Target, the Bacillota GntR-family transcriptional regulator YhcF: MLTFQDLQLNNKMPVYMQIALYVKRRILLRWAVSGDKLPSRRDIAMQLNINPNTVQKAFKLMEDEGYVRTSSTTGSMIYLDDEIYGRIESELTKEMVAAFIAEAKEANLSFKKTVELITELWE

Starting binder, a nanobody: QVQLQESGGGLVQPGGSLRLSCAASGRISSYSWMSWFRQAPGKEREFVATALWGDGRTFYADSVQGRFTVSRDNAKNTVYLQMNSLKPEDTAVYYCAILRSLYYPGGPTYWGQGTQVTVSS

Computed backbone of the complex, before any changes:
Amino acid sequence: MLTFQDLQLNNKMPVYMQIALYVKRRILLRWAVSGDKLPSRRDIAMQLNINPNTVQKAFKLMEDEGYVRTSSTTGSMIYLDDEIYGRIESELTKEMVAAFIAEAKEANLSFKKTVELITELWE
Amino acid sequence: QVQLQESGGGLVQPGGSLRLSCAASGRISSYSWMSWFRQAPGKEREFVATALWGDGRTFYADSVQGRFTVSRDNAKNTVYLQMNSLKPEDTAVYYCAILRSLYYPGGPTYWGQGTQVTVSS
């Protein structure tokens, strides 16, 4: 059963997008796998101290993006195949690296210097 | 450096429509989010809508869902906000912004100067 106790909400983005991102990050890290159950919408709303309608919107988003499926008899669960996992991995990791590259370029780091620093700091 | 210029604001009656434009100078990463925020007098700035520059994927605040449409034209380096069924509570200064990431907050955000939208009978 996936938990949301580690999710710290911010005011920069809609809460339903933050919930969906949290689930995708757990999938990326292999902390959530295909077939894992999500808590009920009411339980998530209680864990996060938010309106249940916001949780409903998050489930709609995750279902539309294809990694959550809901059954009236079994509730909601993570659904993954290689294509779905690959899309999530690409989305999250490429945004991370692109944001880093943009910051590095604004700091006037060259490609060569950036690679040198990554090599030095990577353990 | 990226500079942003909003246009298209104005005075409109309730139920009316406006189209805001935001032209960017400079290159925009396909992983950046071209966003609209608004600030009413005496209130905090709030998220309105966003589009991912690369594939045009969009997200909306609940208060504007179904009434507002964000889009982008990569060739013109421009993002748009089509605002329909306008209400007095939509009255605000609307800001265009570029967010480098939704997943990794804390990076620089570029802001336009804002354009006033007033919805009044």
């Amino acid at each position: 059963m996936l938990t949301f106790q580690d999710l710290q909400l911010n005011n920069k983005m809609p809460v339903y997008m933050q919930i969906a991102l949290y689930v995708k990050r757990r999938i990326l890290l292999r902390w959530a796998v295909s077939g894992d159950k999500l808590p009920s919408r009411r339980d998530i709303a209680m864990q996060l101290n938010i309106n249940p309608n916001t949780v409903q919107k998050a489930f709609k988003l995750m279902e539309d993006e294809g990694y959550v499926r809901t059954s009236s008899t079994t509730g909601s669960m993570i659904y993954l195949d290689d294509e779905i996992y690959g899309r999530i991995e690409s989305e999250l990791t490429k945004e991370m690296v692109a944001a880093f590259i943009a910051e590095a370029k604004e700091a006037n780091l060259s490609f060569k210097k950036t690679v040198e620093l990554i090599t030095e700091l990577w353990e | 450096q990226v500079q942003l210029q909003e246009s298209g604001g104005g005075l409109v009656q309730p139920g009316g429509s406006l189209r805001l434009s935001c032209a960017a100078s400079g290159r925009i990463s396909s992983y950046s989010w071209m966003s609209w925020f608004r600030q009413a007098p005496g209130k905090e700035r709030e998220f309105v809508a966003t589009a991912l520059w690369g594939d045009g994927r969009t997200f909306y605040a609940d208060s504007v869902q179904g009434r507002f449409t964000v889009s982008r034209d990569n060739a013109k380096n421009t993002v748009y906000l089509q605002m329909n069924s306008l209400k007095p509570e939509d009255t605000a200064v609307y800001y265009c912004a570029i967010l480098r990431s939704l997943y990794y907050p804390g990076g620089p955000t570029y802001w336009g100067q804002g354009t006033q939208v007033t919805v009044s009978s």

The site is mostly helical. The nanobody's CDR3 lies along the target's E91 to E106 stretch, while its CDR2 and framework reach the target's P14, M17, K57 and L61. Numbering runs sequentially along each chain, without an antibody scheme, and every replacement is in the binder. All structures and binding effects here are model predictions, so experiments might disagree.

## Design 1: R100Y, Y104F, G107K

Q: Do R100Y, Y104F and G107K make this a weaker binder?

A: Yes, far weaker by prediction. The model cannot place the binder reliably, so there are no new contacts to read. Removing R100 gives up a salt bridge to the target's E106, but no single replacement can be blamed.

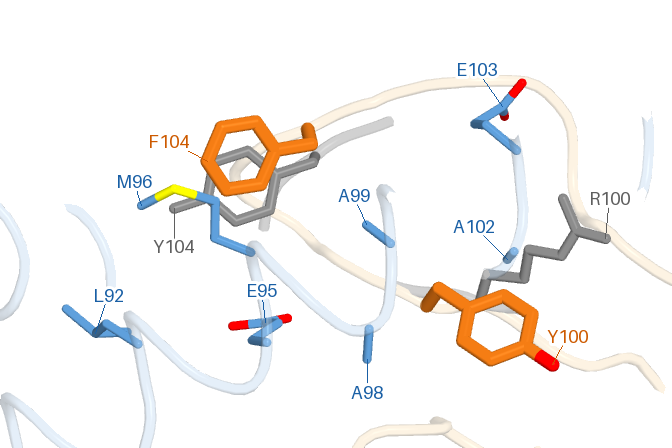
R100Y and Y104F near the target's M96, A99 and A102, with old side chains gray, new ones orange and target residues blue. The close-ups each come from a single predicted structure, whose polar contacts are dashed; the text follows the consensus of the predictions, so the two can differ.

## Design 2: R100Y, Y104F, T109E

Q: Assume R100Y, Y104F and T109E are introduced. Is binding predicted to drop?

A: No, it's predicted to rise. Y100 trades the arginine's salt bridge for contact with the target's A99, keeping A102. F104, without the tyrosine hydroxyl, adds the target's greasy L92 to M96. Threonine 109 had no lasting partner, whereas E109 forms a salt bridge with the target's K12.

The first two replacements also appear in design 1, which suggests E109 matters, though G107K differs too. All three carry forward.

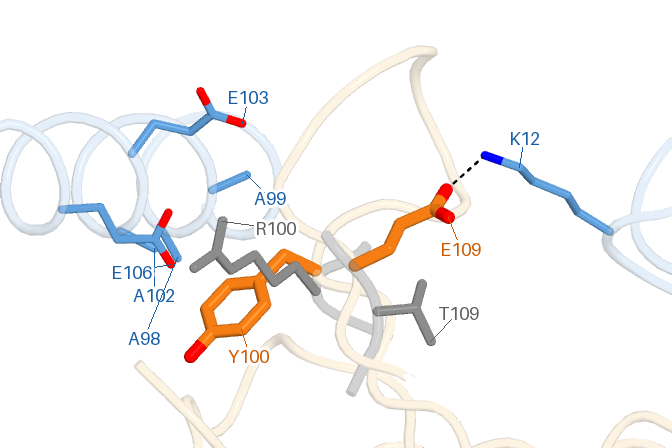
R100Y and T109E with the target's K12, A99, A102 and E106.

## Design 3: Y100L, E109F

Q: Any binding penalty from Y100L with E109F?

A: Yes, a large predicted penalty, and no trustworthy complex. In the best design so far, Y100 covers the target's A99 and A102, and E109 pairs with its K12. Phenylalanine cannot supply that charge, though either replacement could be responsible.

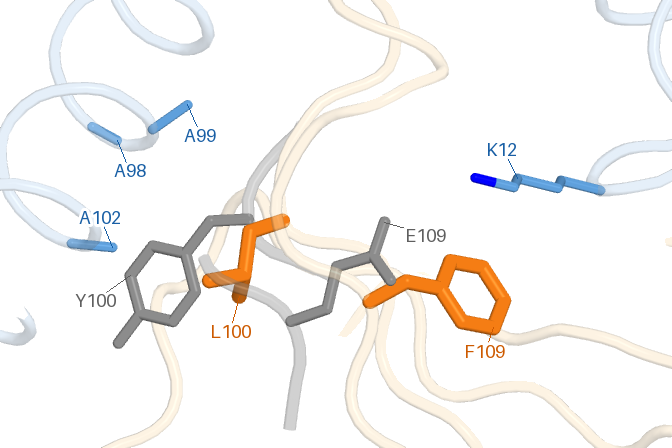
Y100L and E109F beside the target's K12, A99 and A102.

## Design 4: G107K

Q: Might G107K weaken binding?

A: Predicted binding is about equivalent. The glycine only grazes the target's A99 and E103, while lysine leans on A99 and forms a salt bridge with E103. However, the binder's neighboring P108 loses contact with A99 and A102, so gain and loss may cancel. Glycine stays.

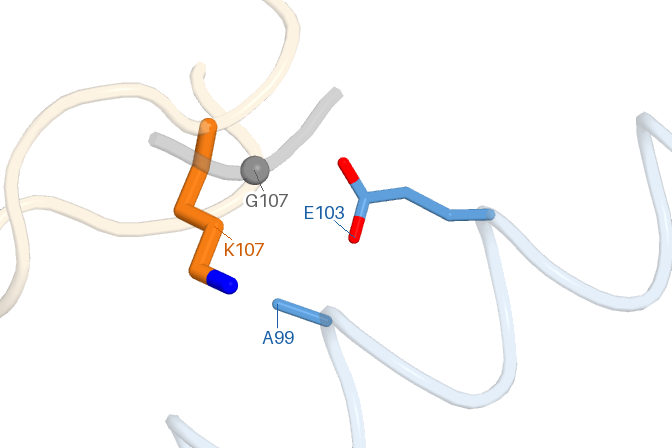
G107K next to the target's A99 and E103.

## Design 5: Y103L

Q: Suppose Y103L is made. Is binding expected to fall?

A: Yes, it's predicted to fall. Y103 nestles among the target's L21, E91, L92 and E95, with a hydrogen bond to E91 and backbone hydrogen bonds to R25 and E95. Leucine keeps only the packing with L92 and E95, and the binder's S101 and L102 also lose their hydrogen bonds to E95. The tyrosine seems to anchor this part of CDR3, and it stays.

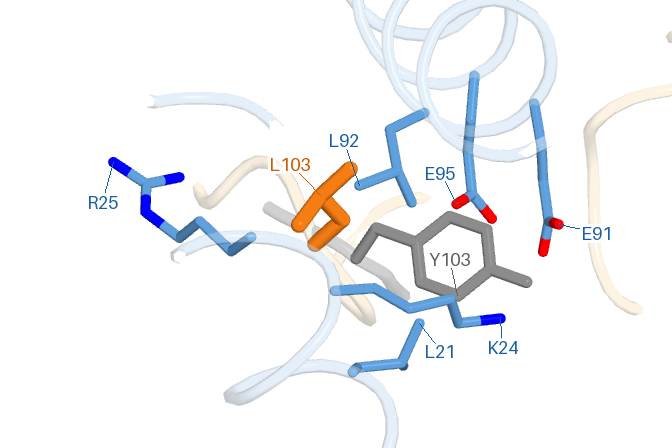
Y103L among the target's L21, R25, E91, L92 and E95.

## Design 6: E109Y

Q: Does E109Y carry a binding cost?

A: Yes, a large predicted cost, with no dependable binding arrangement. This lone replacement removes the acid that pairs with the target's K12. The starting threonine managed without that bridge, so an aromatic ring may also fit poorly here, consistent with design 3. E109 stays.

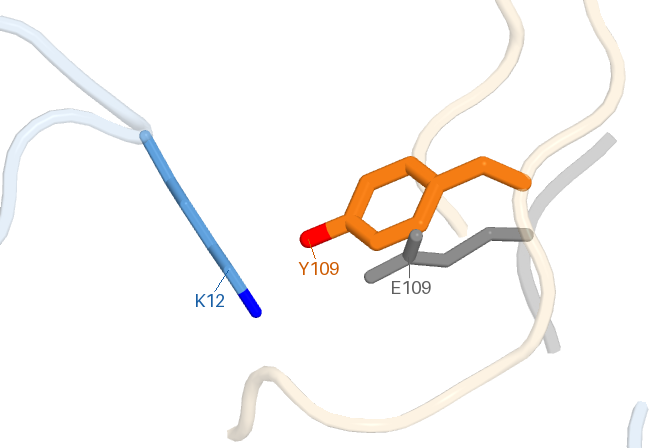
E109Y beside the target's K12.

## Design 7: L52N

Q: Would L52N leave the nanobody a weaker binder?

A: Not weaker; stronger, the model predicts. Neither leucine nor asparagine at this CDR2 position makes lasting contact with the target. Elsewhere, the binder's F59 gains the target's P14 and the G107 backbone hydrogen-bonds to E103, while P108 loses A99. The effect may be indirect, since local contacts don't explain it. N52 carries forward.

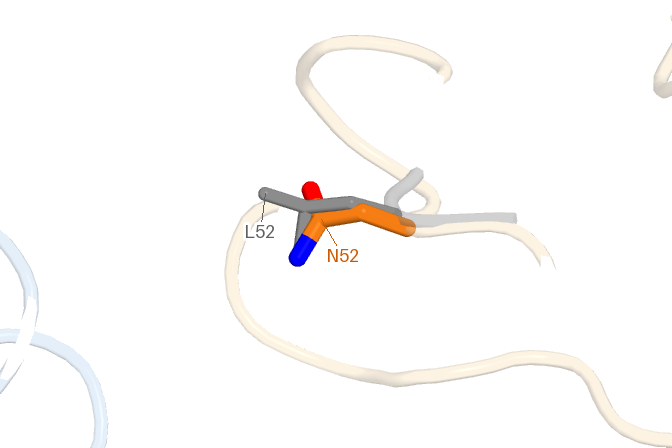
L52N, with no target residue close enough to draw.

## Design 8: L99F

Q: With L99F in place, is binding predicted to drop?

A: No, it's predicted to improve. The leucine at the start of CDR3 has no steady partner, but phenylalanine reaches the target's K12. Lysine's long hydrocarbon stem can rest against a ring while its charged tip pairs with an acid. That plausibly outweighs the contact lost between the binder's F47 and the target's M13. F99 joins the best design so far.

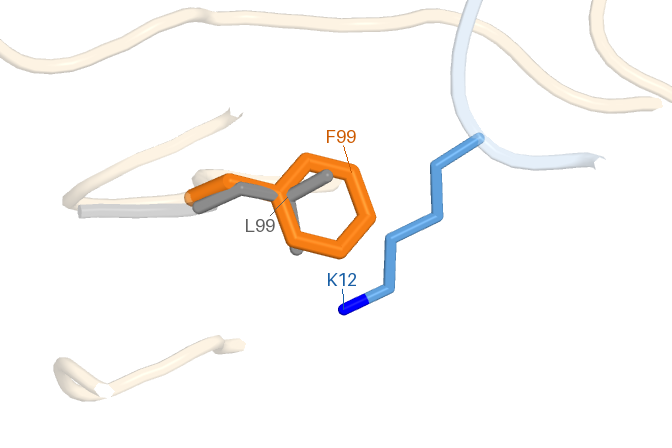
L99F next to the target's K12.

## Design 9: Y103F, F104V, G107N

Q: Is there a binding penalty for Y103F, F104V and G107N together?

A: Yes, a heavy one in the prediction. F103 still meets the target's L21, L92 and E95, but has no hydroxyl for E91, and the backbone hydrogen bonds vanish too. The smaller V104 keeps M96 but loses R25 and L92. N107 gives up glycine's backbone hydrogen bond to E103 and only brushes A99. Any of these losses could contribute, and none of the replacements is kept.

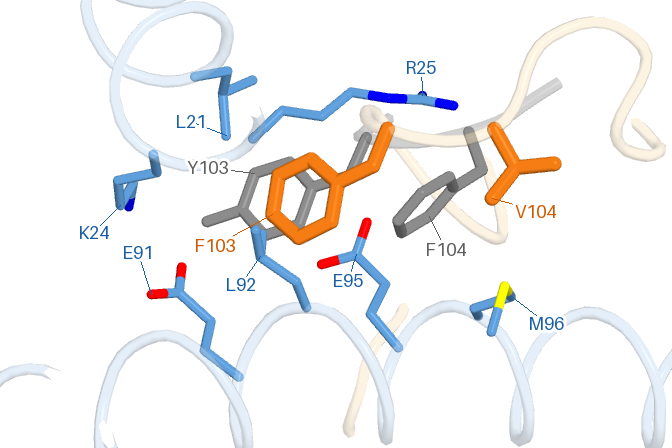
Y103F and F104V by the target's L21, R25, E91, L92 and M96.

## Design 10: Y31K, Y100R

Q: Do Y31K and Y100R make for weaker binding?

A: Yes, much weaker as modelled, and the binder finds no reliable position. The pair removes a CDR1 ring from the target's K94, E95 and A98, and a CDR3 ring from its A99 and A102. Arginine was tolerated at 100 in the starting design, which casts suspicion on Y31K.

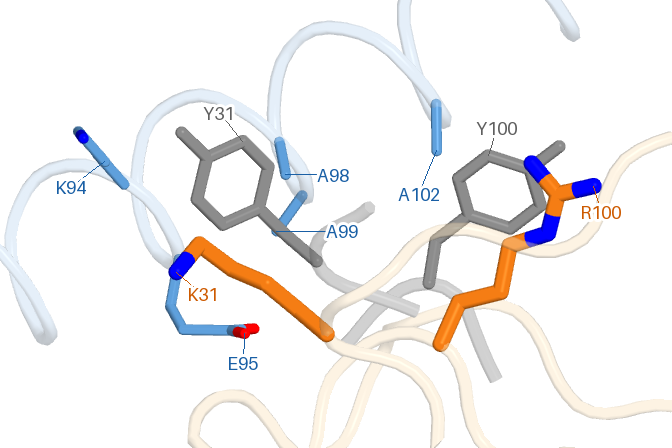
Y31K and Y100R near the target's K94, E95, A98, A99 and A102.

## Design 11: Y31K

Q: Assume Y31K is introduced alone. Is binding predicted to decline?

A: Yes, it's predicted to decline steeply. Lysine retains only the target's A98, losing K94 and E95, and forms no salt bridge with that glutamate. A flat ring probably covers this helix surface better than a flexible chain, whose positive charge may also be unwelcome near K94. Y31 stays.

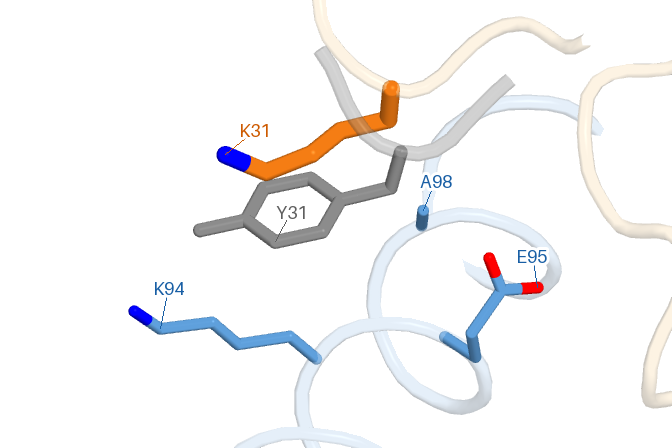
Y31K against the target's K94, E95 and A98.

## Design 12: F59V, L102Y, G106Y

Q: Any binding penalty from F59V, L102Y and G106Y?

A: Yes, a large predicted penalty. Y102 keeps leucine's contacts and adds the target's K12. Y106 reaches the target's M96 and A99, where glycine only skimmed E103. But V59 in CDR2 loses the target's Y16 and L61 while picking up P14, and the binder's Y60 and S101 lose their hydrogen bonds to Y16 and E95. Shrinking F59 is a plausible cause, though it isn't isolated. All three are dropped.

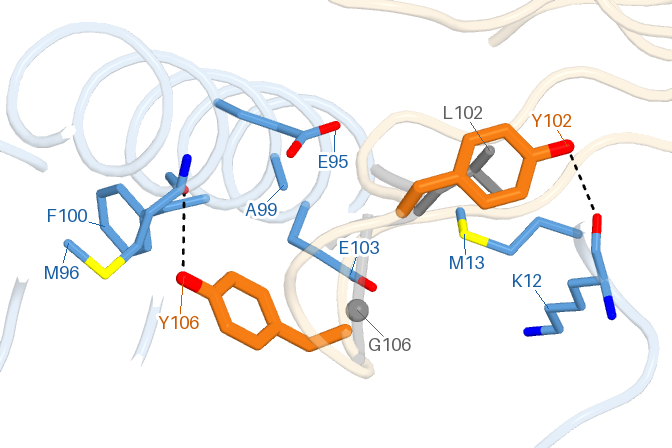
L102Y and G106Y with the target's K12, M13, M96 and A99.

## Design 13: Y100W, L102E

Q: Might Y100W with L102E weaken the binder?

A: Yes, it is predicted to bind far more weakly. W100 adds the target's A98 to A99 and A102. E102, however, loses leucine's contact with the target's M13 and its backbone hydrogen bond to E95. The binder's W33 and Y103 also lose hydrogen bonds to E95 and E91. An acid may suit this spot poorly, near a methionine and a glutamate, but tryptophan could share the blame. Neither is kept.

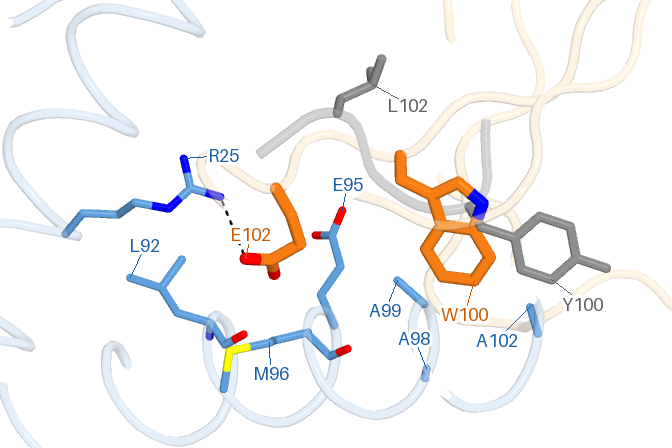
L102E and Y100W near the target's E95, A98, A99 and A102, with the old binder laid onto the new pose.

## Design 14: S29M, Y100I, L102F

Q: Suppose S29M, Y100I and L102F go in. Is binding expected to drop?

A: Yes, it's predicted to drop sharply. M29 in CDR1 reaches the target's I101, where serine only grazed A98. I100 swaps the target's A99 for A98, and F102 adds K12 and M17 to M13. Meanwhile, the binder's W33 loses M17 and its F37 loses K12. The larger residue at 102 may displace neighbors, but the contacts don't clearly explain so large a fall. The set is discarded.

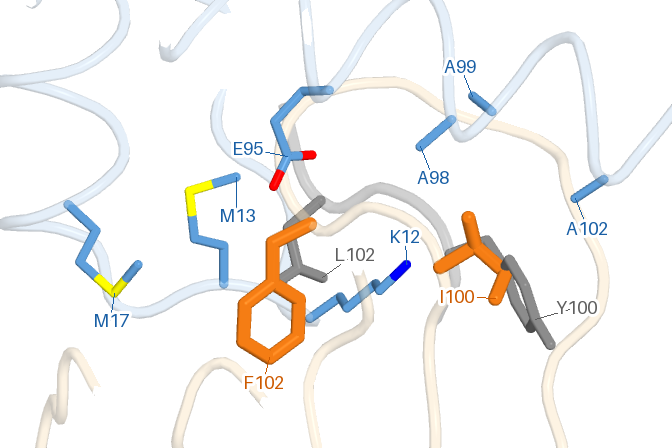
L102F and Y100I with the target's K12, M13, M17, A98 and A102.

## Design 15: Y100G, G106I

Q: Do Y100G and G106I come at a cost to binding?

A: No, they bring a predicted bonus. G100 gives up the ring's packing and only brushes the target's E95 and A99. I106 puts a branched hydrocarbon against the target's M96 and A99, a nonpolar patch the old glycine did not cover. The binder's Y110 also settles against the target's E106, while P108 loses E103. Moving bulk from 100 to 106 may fit this helix better, though neither replacement is tested alone. Both carry forward.

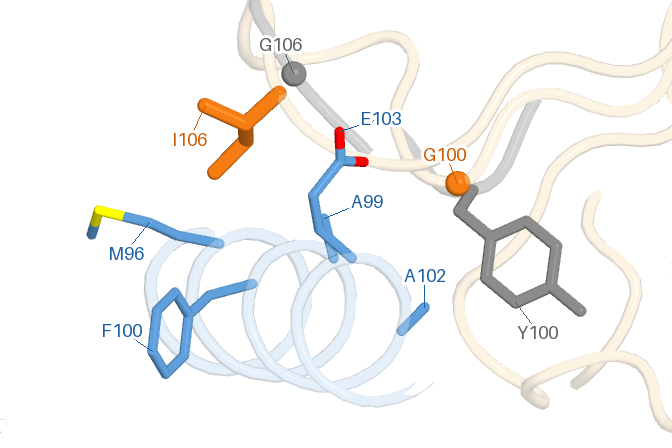
Y100G and G106I along the target's M96, A99, A102 and E103.

## The resulting binder

Design 15 is the best overall, carrying L52N, L99F, R100G, Y104F, G106I and T109E relative to the start. Its interface is modelled confidently, and its predicted binding is far better than the starting nanobody's.

Final sequence: QVQLQESGGGLVQPGGSLRLSCAASGRISSYSWMSWFRQAPGKEREFVATANWGDGRTFYADSVQGRFTVSRDNAKNTVYLQMNSLKPEDTAVYYCAIFGSLYFPIGPEYWGQGTQVTVSS

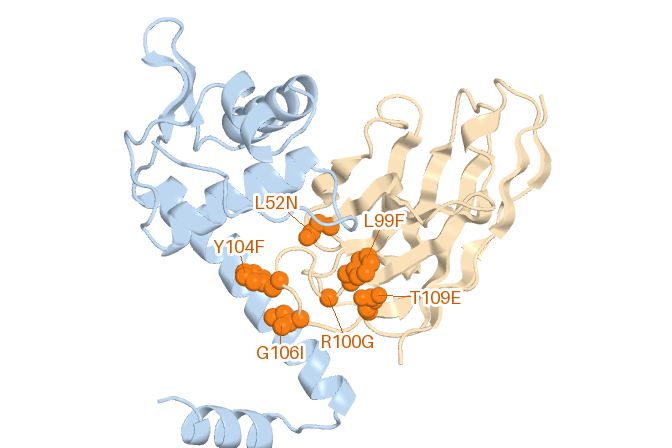
The whole final complex, with the target pale blue, the binder pale orange and side chains that differ from the start as orange spheres.

## What this target wants

The predictions favor tyrosines at binder positions 31 and 103, one lying across the target's K94, E95 and A98, the other set among L21, E91, L92 and E95. The binder's W33, S101 and L102 backbone supply further hydrogen bonds to E95. Around the target's K12, the predictions favor an acid at 109 and an aromatic ring at 99.

On evidence from combined replacements, they also favor nonpolar F104 and I106 over the target's L92, M96 and A99, and keeping F59 and L102. Position 100 can be as small as glycine when paired with I106. Asparagine is favored at 52, without a direct contact to explain it.

The replacements to avoid, by prediction, are lysine at 31, leucine at 103 and tyrosine at 109. Extra contacts are no guarantee either: the added salt bridge from lysine at 107 brings no predicted gain, and larger rings at 102 appear only in designs that fare far worse.